User: The catalytic serine stands out in this site on signal peptidase I from Actinomycetes. How does a 92-residue minibinder fit around it?

Target sequence: MSINPALGKFKPKTQAAILVGLRVGVRIARRFLSRYGTVAVSGASMAPTLNDGDWVVVKWKPRRKKLEVGNIVVIEKDDQPGIQYIKRITKIEKKRFWVEGDNTEPSIDSRSWGFLTRKEIIGKYLFRYWKSKKF

Starting binder: DEDEDEDDKALEEMAKKAKERYKDNPLVQAVMEALDKKFRKAAKKFRKKHGLDDSSQAYVISSRFEQRFFLLQGIFYIIDLAAEEDEEEEEQ

Co-folded model of the target and the binder:
């Protein structure tokens, strides 16, 4: 967006408000981009809680003390870099995490993988902001 | 710790308000539908690249579009602010 030409169609008070709003919007984006992410869910193992095509907000690098049974987490297994799963913590033993998909039948999770380490938990699901239209 | 929880909750409330305020806006809906189409293509390519099946796992697909939610929130705030200023000046 060109600031000067695009703003010329607005009165001076409106130009000032637009510039303030842009500064506020950039500050908001900077505050959240390094800590939070927005990602899309692909696949069925968390259905119906999270469906294929849902858009969700995730908090990166969650503190260990904020991880509880029932939390939905983003996982990157040490032996599968670049592939990120989303599953629910169903058991915690000391510093290890057992995760399962809410859709039991299709889910491949700790029932095959065993316990995950804290390092493999790279994010924590917070909320869904866009629900899949299913087509 | 307590500040982090408040930030998380504030973010969710802001997202809820924005979604409700703009859910029927045709421009917002068109943008979100376009993003959904691009996601579906990216997800298909990702699954093929890694030999993944969309029926057996739930994956988080990182794309250039996931950061747009936060930028869209700021942009919609700016648009609302400008629209309110124009209406006030016309009423004078």
């Amino acid at each position: 967006m060109s600031i000067n030409p695009a703003l010329g169609k607005f009165k001076p008070k409106t130009q000032a408000a637009i510039l303030v709003g842009l500064r506020v919007g950039v500050r908001i984006a900077r505050r959240f981009l390094s800590r939070y992410g927005t990602v899309a869910v692909s696949g069925a193992s968390m259905a119906p809680t999270l469906n294929d095509g849902d858009w969700v907000v995730v908090k990166w690098k969650p503190r260990r003390k904020k991880l509880e049974v029932g939390n939905i987490v983003v996982i990157e297994k040490d032996d599968q870099p670049g592939i990120q799963y989303i599953k629910r913590i169903t058991k915690i033993e000391k510093k290890r995490f057992w995760v399962e998909g809410d859709n039991t039948e299709p889910s491949i999770d700790s029932r095959s993988w065993g316990f995950l380490t804290r390092k493999e938990i790279i994010g924590k699901y917070l909320f869904r902001y866009w629900k899949s239209k299913k087509f | 710790d307590e500040d982090e929880d408040e930030d998380d909750k504030a973010l969710e409330e802001m997202a809820k308000k924005a979604k409700e305020r703009y859910k029927d806006n045709p421009l917002v809906q068109a943008v979100m539908e376009a993003l959904d189409k691009k996601f579906r293509k990216a997800a298909k390519k990702f699954r093929k690249k890694h030999g993944l099946d969309d029926s057996s796992q739930a994956y988080v697909i990182s794309s250039r579009f996931e950061q747009r939610f936060f930028l869209l929130q700021g942009i919609f705030y700016i648009i609302d602010l400008a629209a309110e200023e124009d209406e006030e000046e016309e009423e004078q």

Model: A binder loop meets that serine, target S45, and leads into a short strand paired with the target's backbone, while three helices cover the surrounding surface. Every structure and binding outcome here comes from computation, with nothing measured. Each candidate carries mutations in the binder and is compared with the incumbent, the best design so far.

User: In helix 3, Q67 touches target L33 and T38, while L81 has no steady partner. Does Q67N+L81E lose predicted affinity?

Model: No, predicted affinity is preserved, and the starting design remains the incumbent. The shorter N67 only grazes those residues and E81 touches nothing consistently, suggesting that the weakened contacts matter little.

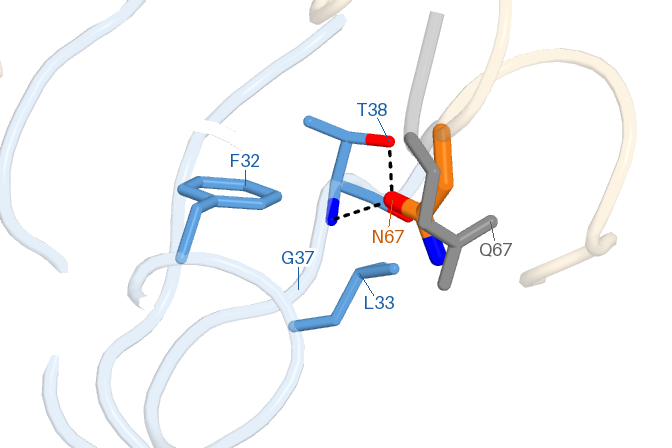
Q67N near target L33 and T38, with the old side chain gray, the new one orange and target residues blue. These views use one predicted model apiece and draw its polar contacts as dashes; the text goes by what most predictions agree on, which may be fewer bonds.

User: K19 in helix 1 just brushes target Y129. What's K19R likely to do to binding?

Model: Likely nothing, so it isn't kept. Arginine rests against Y129 and hydrogen-bonds to its backbone, without a predicted benefit.

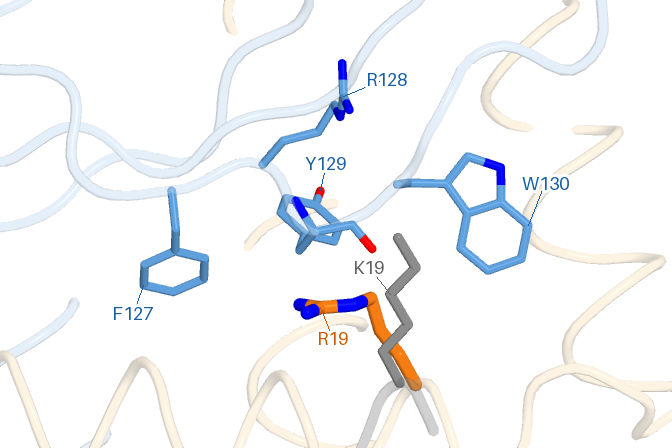
K19R beside target Y129 and W130.

User: L11, also in helix 1, lies against target Y36 and F127. Would L11A be expected to mature affinity?

Model: No, it erodes predicted affinity. Alanine loses Y36 and hardly reaches F127, so this aromatic patch probably needs a larger hydrophobic partner.

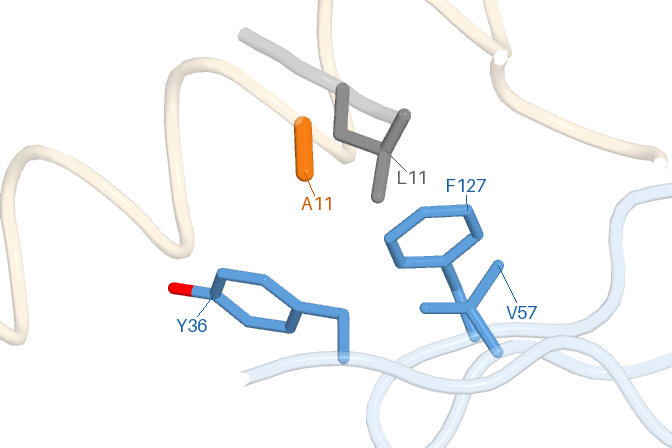
L11A near target Y36 and F127.

User: The strand's V60 nestles among target V39, V74 and I86. Would V60K be expected to bind less well than the incumbent?

Model: Yes, much weaker binding is predicted. No reliable bound arrangement emerges, plausibly because burying a charge among hydrophobic side chains is costly.

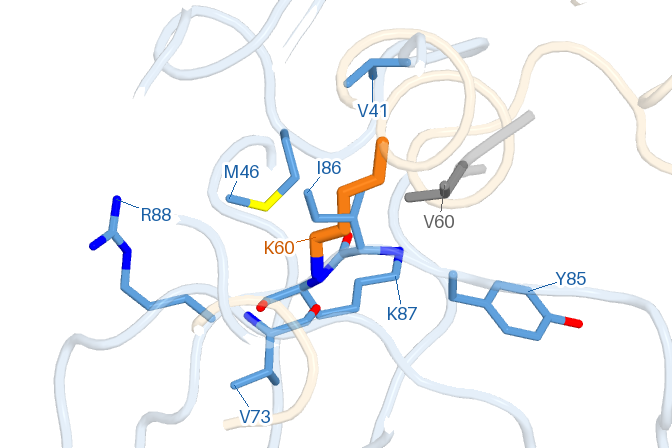
V60K laid onto the incumbent's pose, near target V41, M46 and I86.

User: E12 in helix 1 leans on target F127. Judge E12D: does predicted binding drop?

Model: Yes, it drops in the model. Aspartate, one carbon shorter, finds no lasting contact, and binder E4 loses its salt bridge to target R35. Reach seems to matter, since the charge is unchanged.

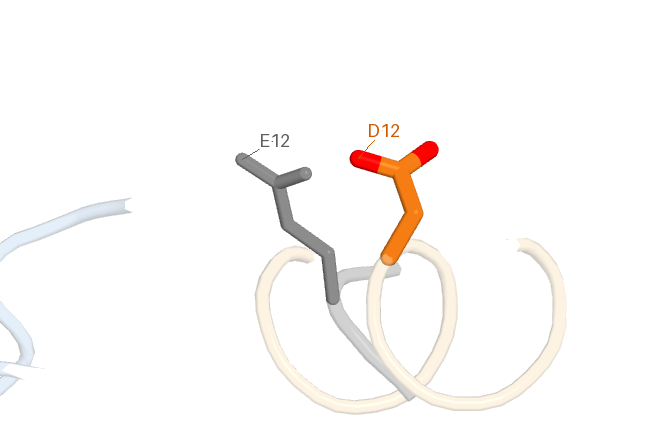
E12D, with no target residue close enough to be drawn.

User: M32 in helix 2 rests on target W130. Does M32R lose predicted affinity?

Model: No, it gains a great deal of predicted affinity and becomes the incumbent. Arginine keeps W130, reaches target K133 and hydrogen-bonds to the backbone of K131. A long side chain that can lie against an aromatic ring while donating hydrogen bonds may suit this spot.

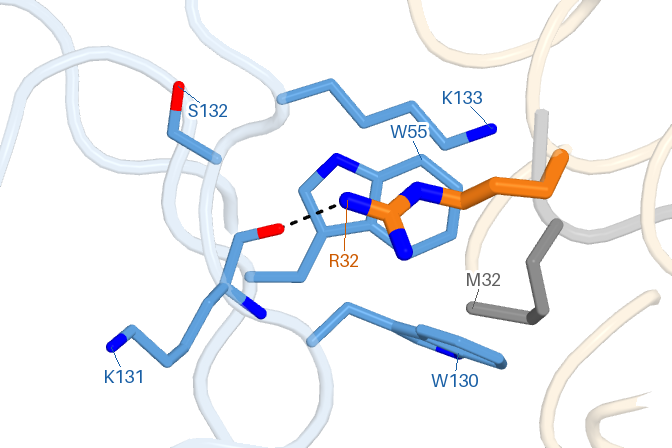
M32R with target W130, K131 and K133.

User: A10 in helix 1 has no regular contact, and V60 occupies its hydrophobic pocket. What's A10E+V60I likely to do?

Model: Likely nothing, and the incumbent stays. E10 finds no steady partner, while I60 keeps all of valine's contacts. The pocket apparently accepts either branched hydrophobic residue.

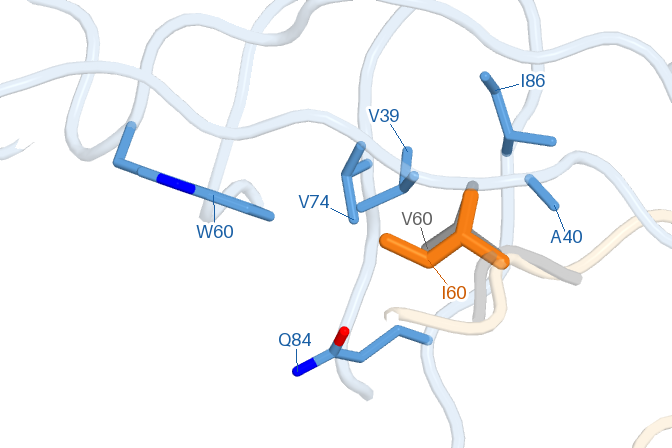
V60I among target V39, V74 and I86.

User: S62, just past the strand, skims target T38 and V39. Would S62R be expected to mature affinity?

Model: No, predicted affinity stays flat, so it is set aside. Arginine touches target W60 and hydrogen-bonds to Q84, perhaps gaining only enough to pay for immobilizing a flexible side chain.

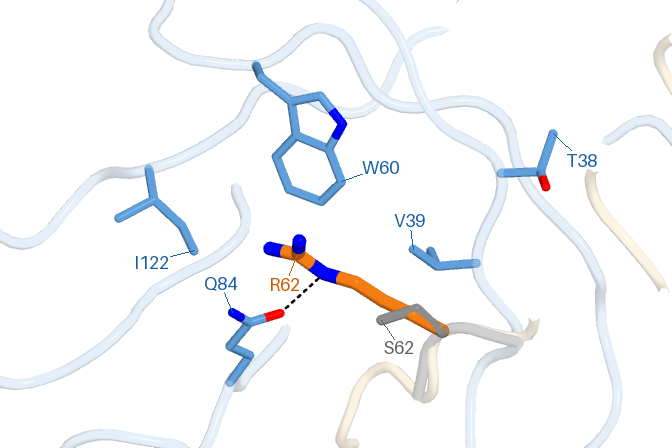
S62R near target W60 and Q84.

User: Loop residue Q57 hydrogen-bonds to target K87, P106 and I108, and F70 in helix 3 contacts target F32, T38, V57 and Y129. Would Q57D+F70T be expected to bind less well?

Model: Yes, far weaker binding is predicted. D57 forms a salt bridge with K87 and a hydrogen bond with S45, but T70 retains only F32. The lost packing is a plausible cause, though the two mutations' effects can't be separated.

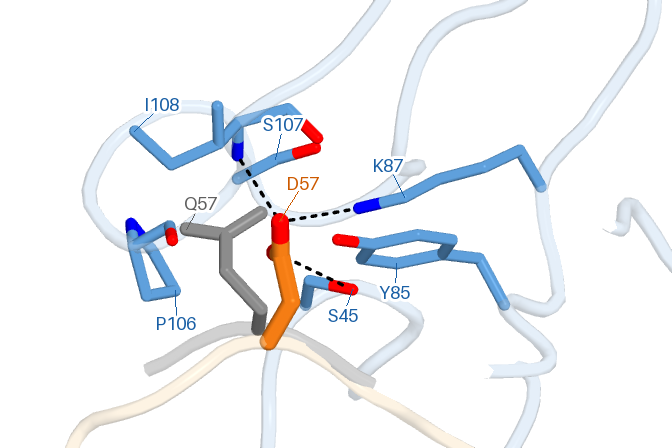
Q57D near target S45, K87 and I108.

User: Q73 in helix 3 hydrogen-bonds to target Y129. Judge Q73N: does predicted binding drop?

Model: Yes, predicted binding drops sharply. Asparagine touches target A29 instead, and binder K19 also loses a hydrogen bond to Y129. The shorter amide presumably can't span the gap, though that may not explain so large a loss.

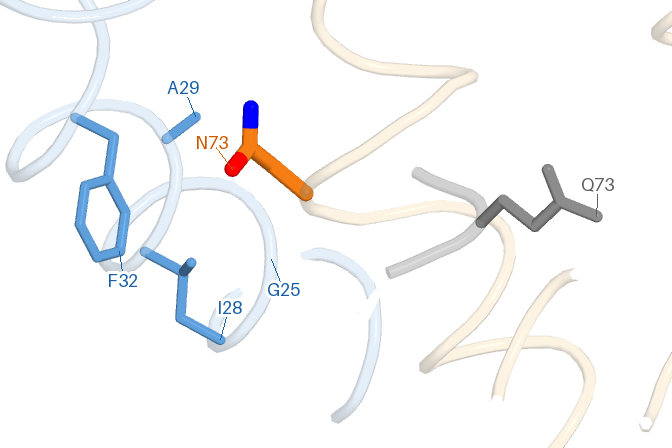
Q73N near target A29 and F32.

User: In that helix, Q67 now contacts target F32, L33 and T38, and F69 touches W130. Does Q67Y+F69Y lose predicted affinity?

Model: Yes, modelled affinity falls. Y67 scarcely meets T38, and Y69 scarcely meets W130. The added bulk may seat the helix poorly, but neither mutation can be singled out.

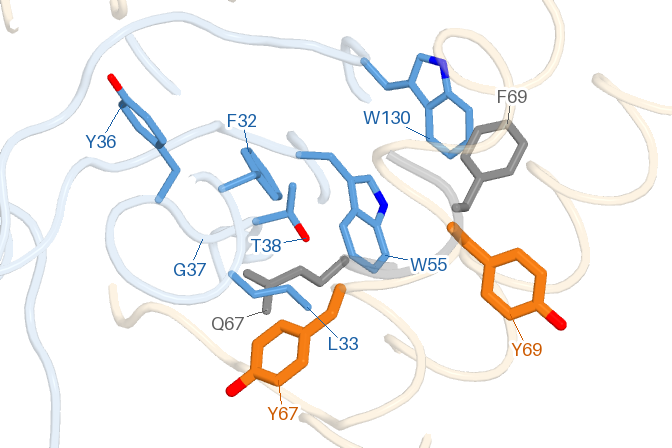
Q67Y+F69Y near target T38 and W130.

User: Back to F70, between target F32, T38, V57 and Y129. What's F70M likely to do?

Model: It is predicted to diminish binding. Methionine loses F32 while keeping the others. Together with the threonine candidate, this suggests that an aromatic ring fills the space best.

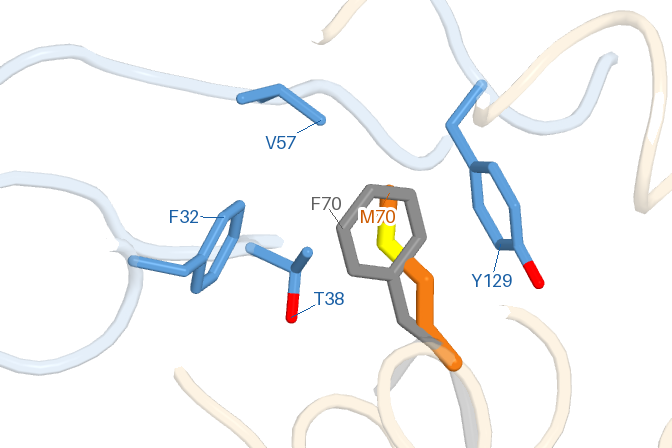
F70M among target F32, T38, V57 and Y129.

User: F39 in helix 2 covers target A40, V41, S42 and G53, and the strand's Y59 touches I83 and Y85. Would F39W+Y59H be expected to mature affinity?

Model: No, computed affinity stays level, so the incumbent stands. W39 extends to target D52 and W55, while H59 gives up I83 and Y85 but keeps its backbone pairing with S42. Gains and losses may cancel.

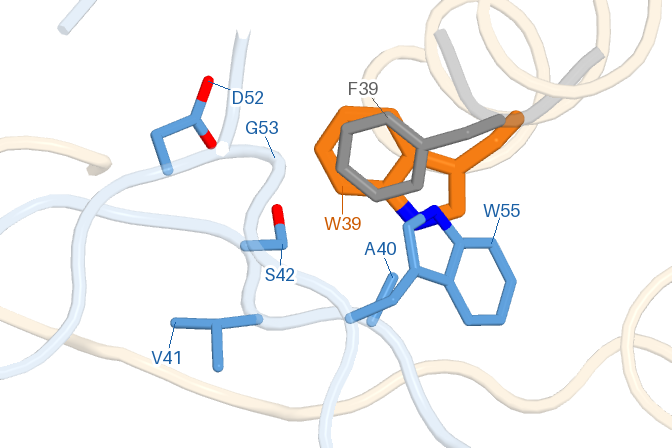
F39W near target A40, D52 and W55.

User: In the loop, S56 makes backbone hydrogen bonds with target A44 and S45, while A58 meets S45, M46 and I86. Would S56V+A58W be expected to bind less well?

Model: Yes, considerably weaker binding is predicted. V56 loses those hydrogen bonds, and W58 lies against target S45, S107 and I108, losing the backbone pairing with I86. Tryptophan may be too large here, though valine could share the blame.

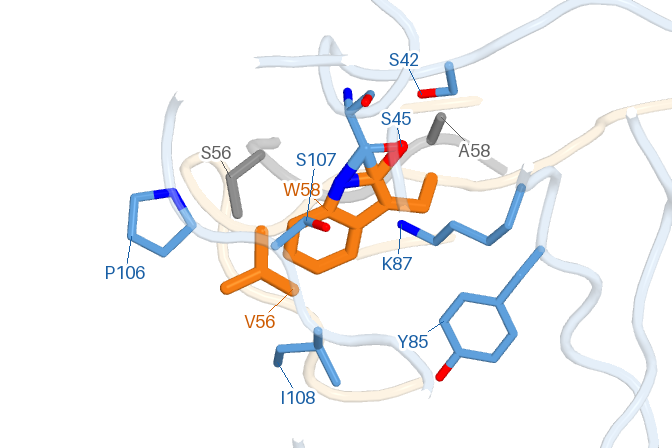
S56V+A58W near target S45, S107 and I108.

User: A58 sits by target S45 and M46, and Y59 against I83 and Y85. Judge A58S+Y59I: does predicted binding drop?

Model: No, predicted binding climbs, and this becomes the incumbent, with M32R carried along. S58 hydrogen-bonds to the target backbone at G43, A44 and S45, while I59 contacts S42, Q84 and Y85. A small hydroxyl plausibly suits that polar turn, and isoleucine favors strands, but the credit belongs to the pair.

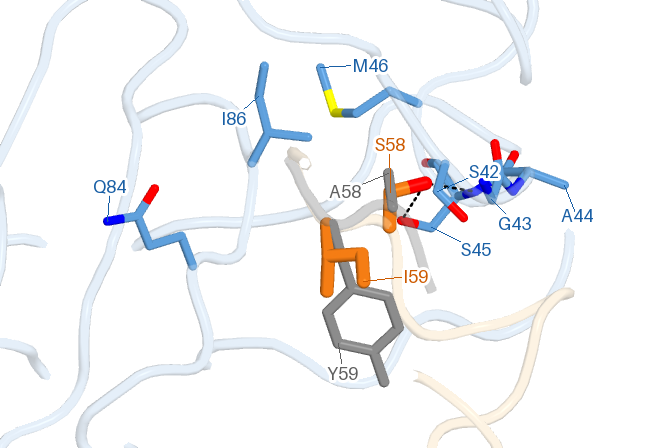
A58S+Y59I beside target G43, A44, S45 and Q84.

User: D86 in helix 3 touches target K13 and A17 and hydrogen-bonds to T14. Does D86A lose predicted affinity?

Model: No, affinity is expected to hold, and the incumbent is unchanged. Alanine merely touches T14, so the hydrogen bond looks dispensable.

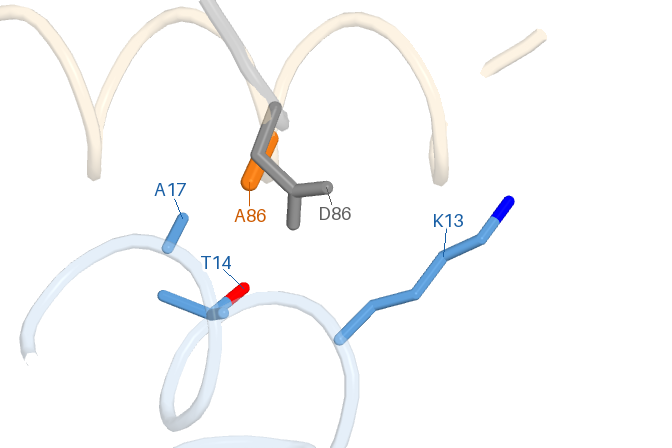
D86A near target K13, T14 and A17.

User: S62 still only brushes target T38 and V39. What's S62R likely to do in this incumbent?

Model: Likely nothing, so serine stays. Arginine again reaches target W60 and Q84 without a predicted advantage.

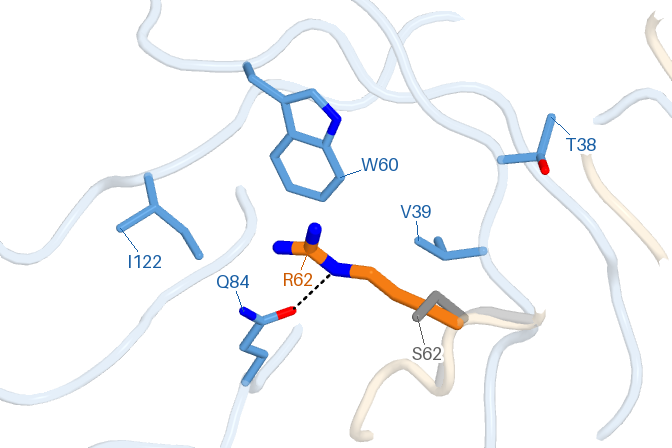
S62R beside target W60 and Q84.

User: Which design comes out best, and what does this target want?

Model: The best is M32R+A58S+Y59I, predicted to bind far better than the start, with a confidently modelled interface.

Final binder: DEDEDEDDKALEEMAKKAKERYKDNPLVQAVREALDKKFRKAAKKFRKKHGLDDSSQSIVISSRFEQRFFLLQGIFYIIDLAAEEDEEEEEQ

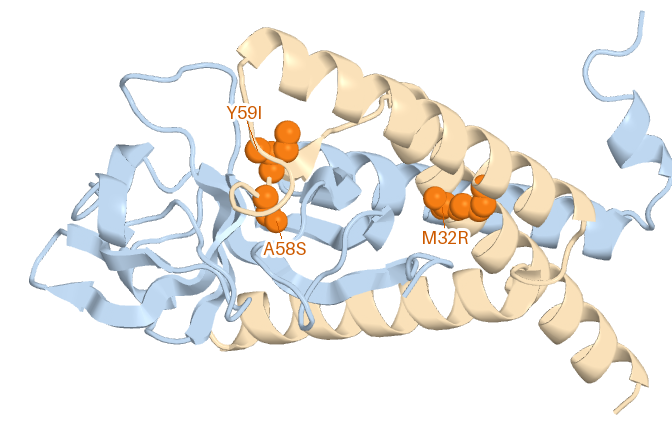
The final complex, with the target pale blue, the binder pale orange and the changed side chains as orange spheres.

The predictions favor a binder whose residues 58 to 61 pair with the target's backbone beside S45. That means a small residue at 58, ideally serine together with isoleucine at 59, and valine or isoleucine at 60 for the pocket of target V39, V74 and I86.

The helices should engage the target's aromatic residues: leucine at 11 for Y36 and F127, glutamate at 12 for F127, arginine at 32 for W130, phenylalanine at 70 for F32 and Y129, and glutamine at 73 for Y129.

The predictions disfavor lysine at 60, shorter side chains at 11, 12 or 73, losing the ring at 70, and paired bulkier replacements at 56 and 58 or at 67 and 69. Binder positions 19, 62 and 86 appear tolerant, and an extra hydrogen bond alone is no promise of better predicted binding.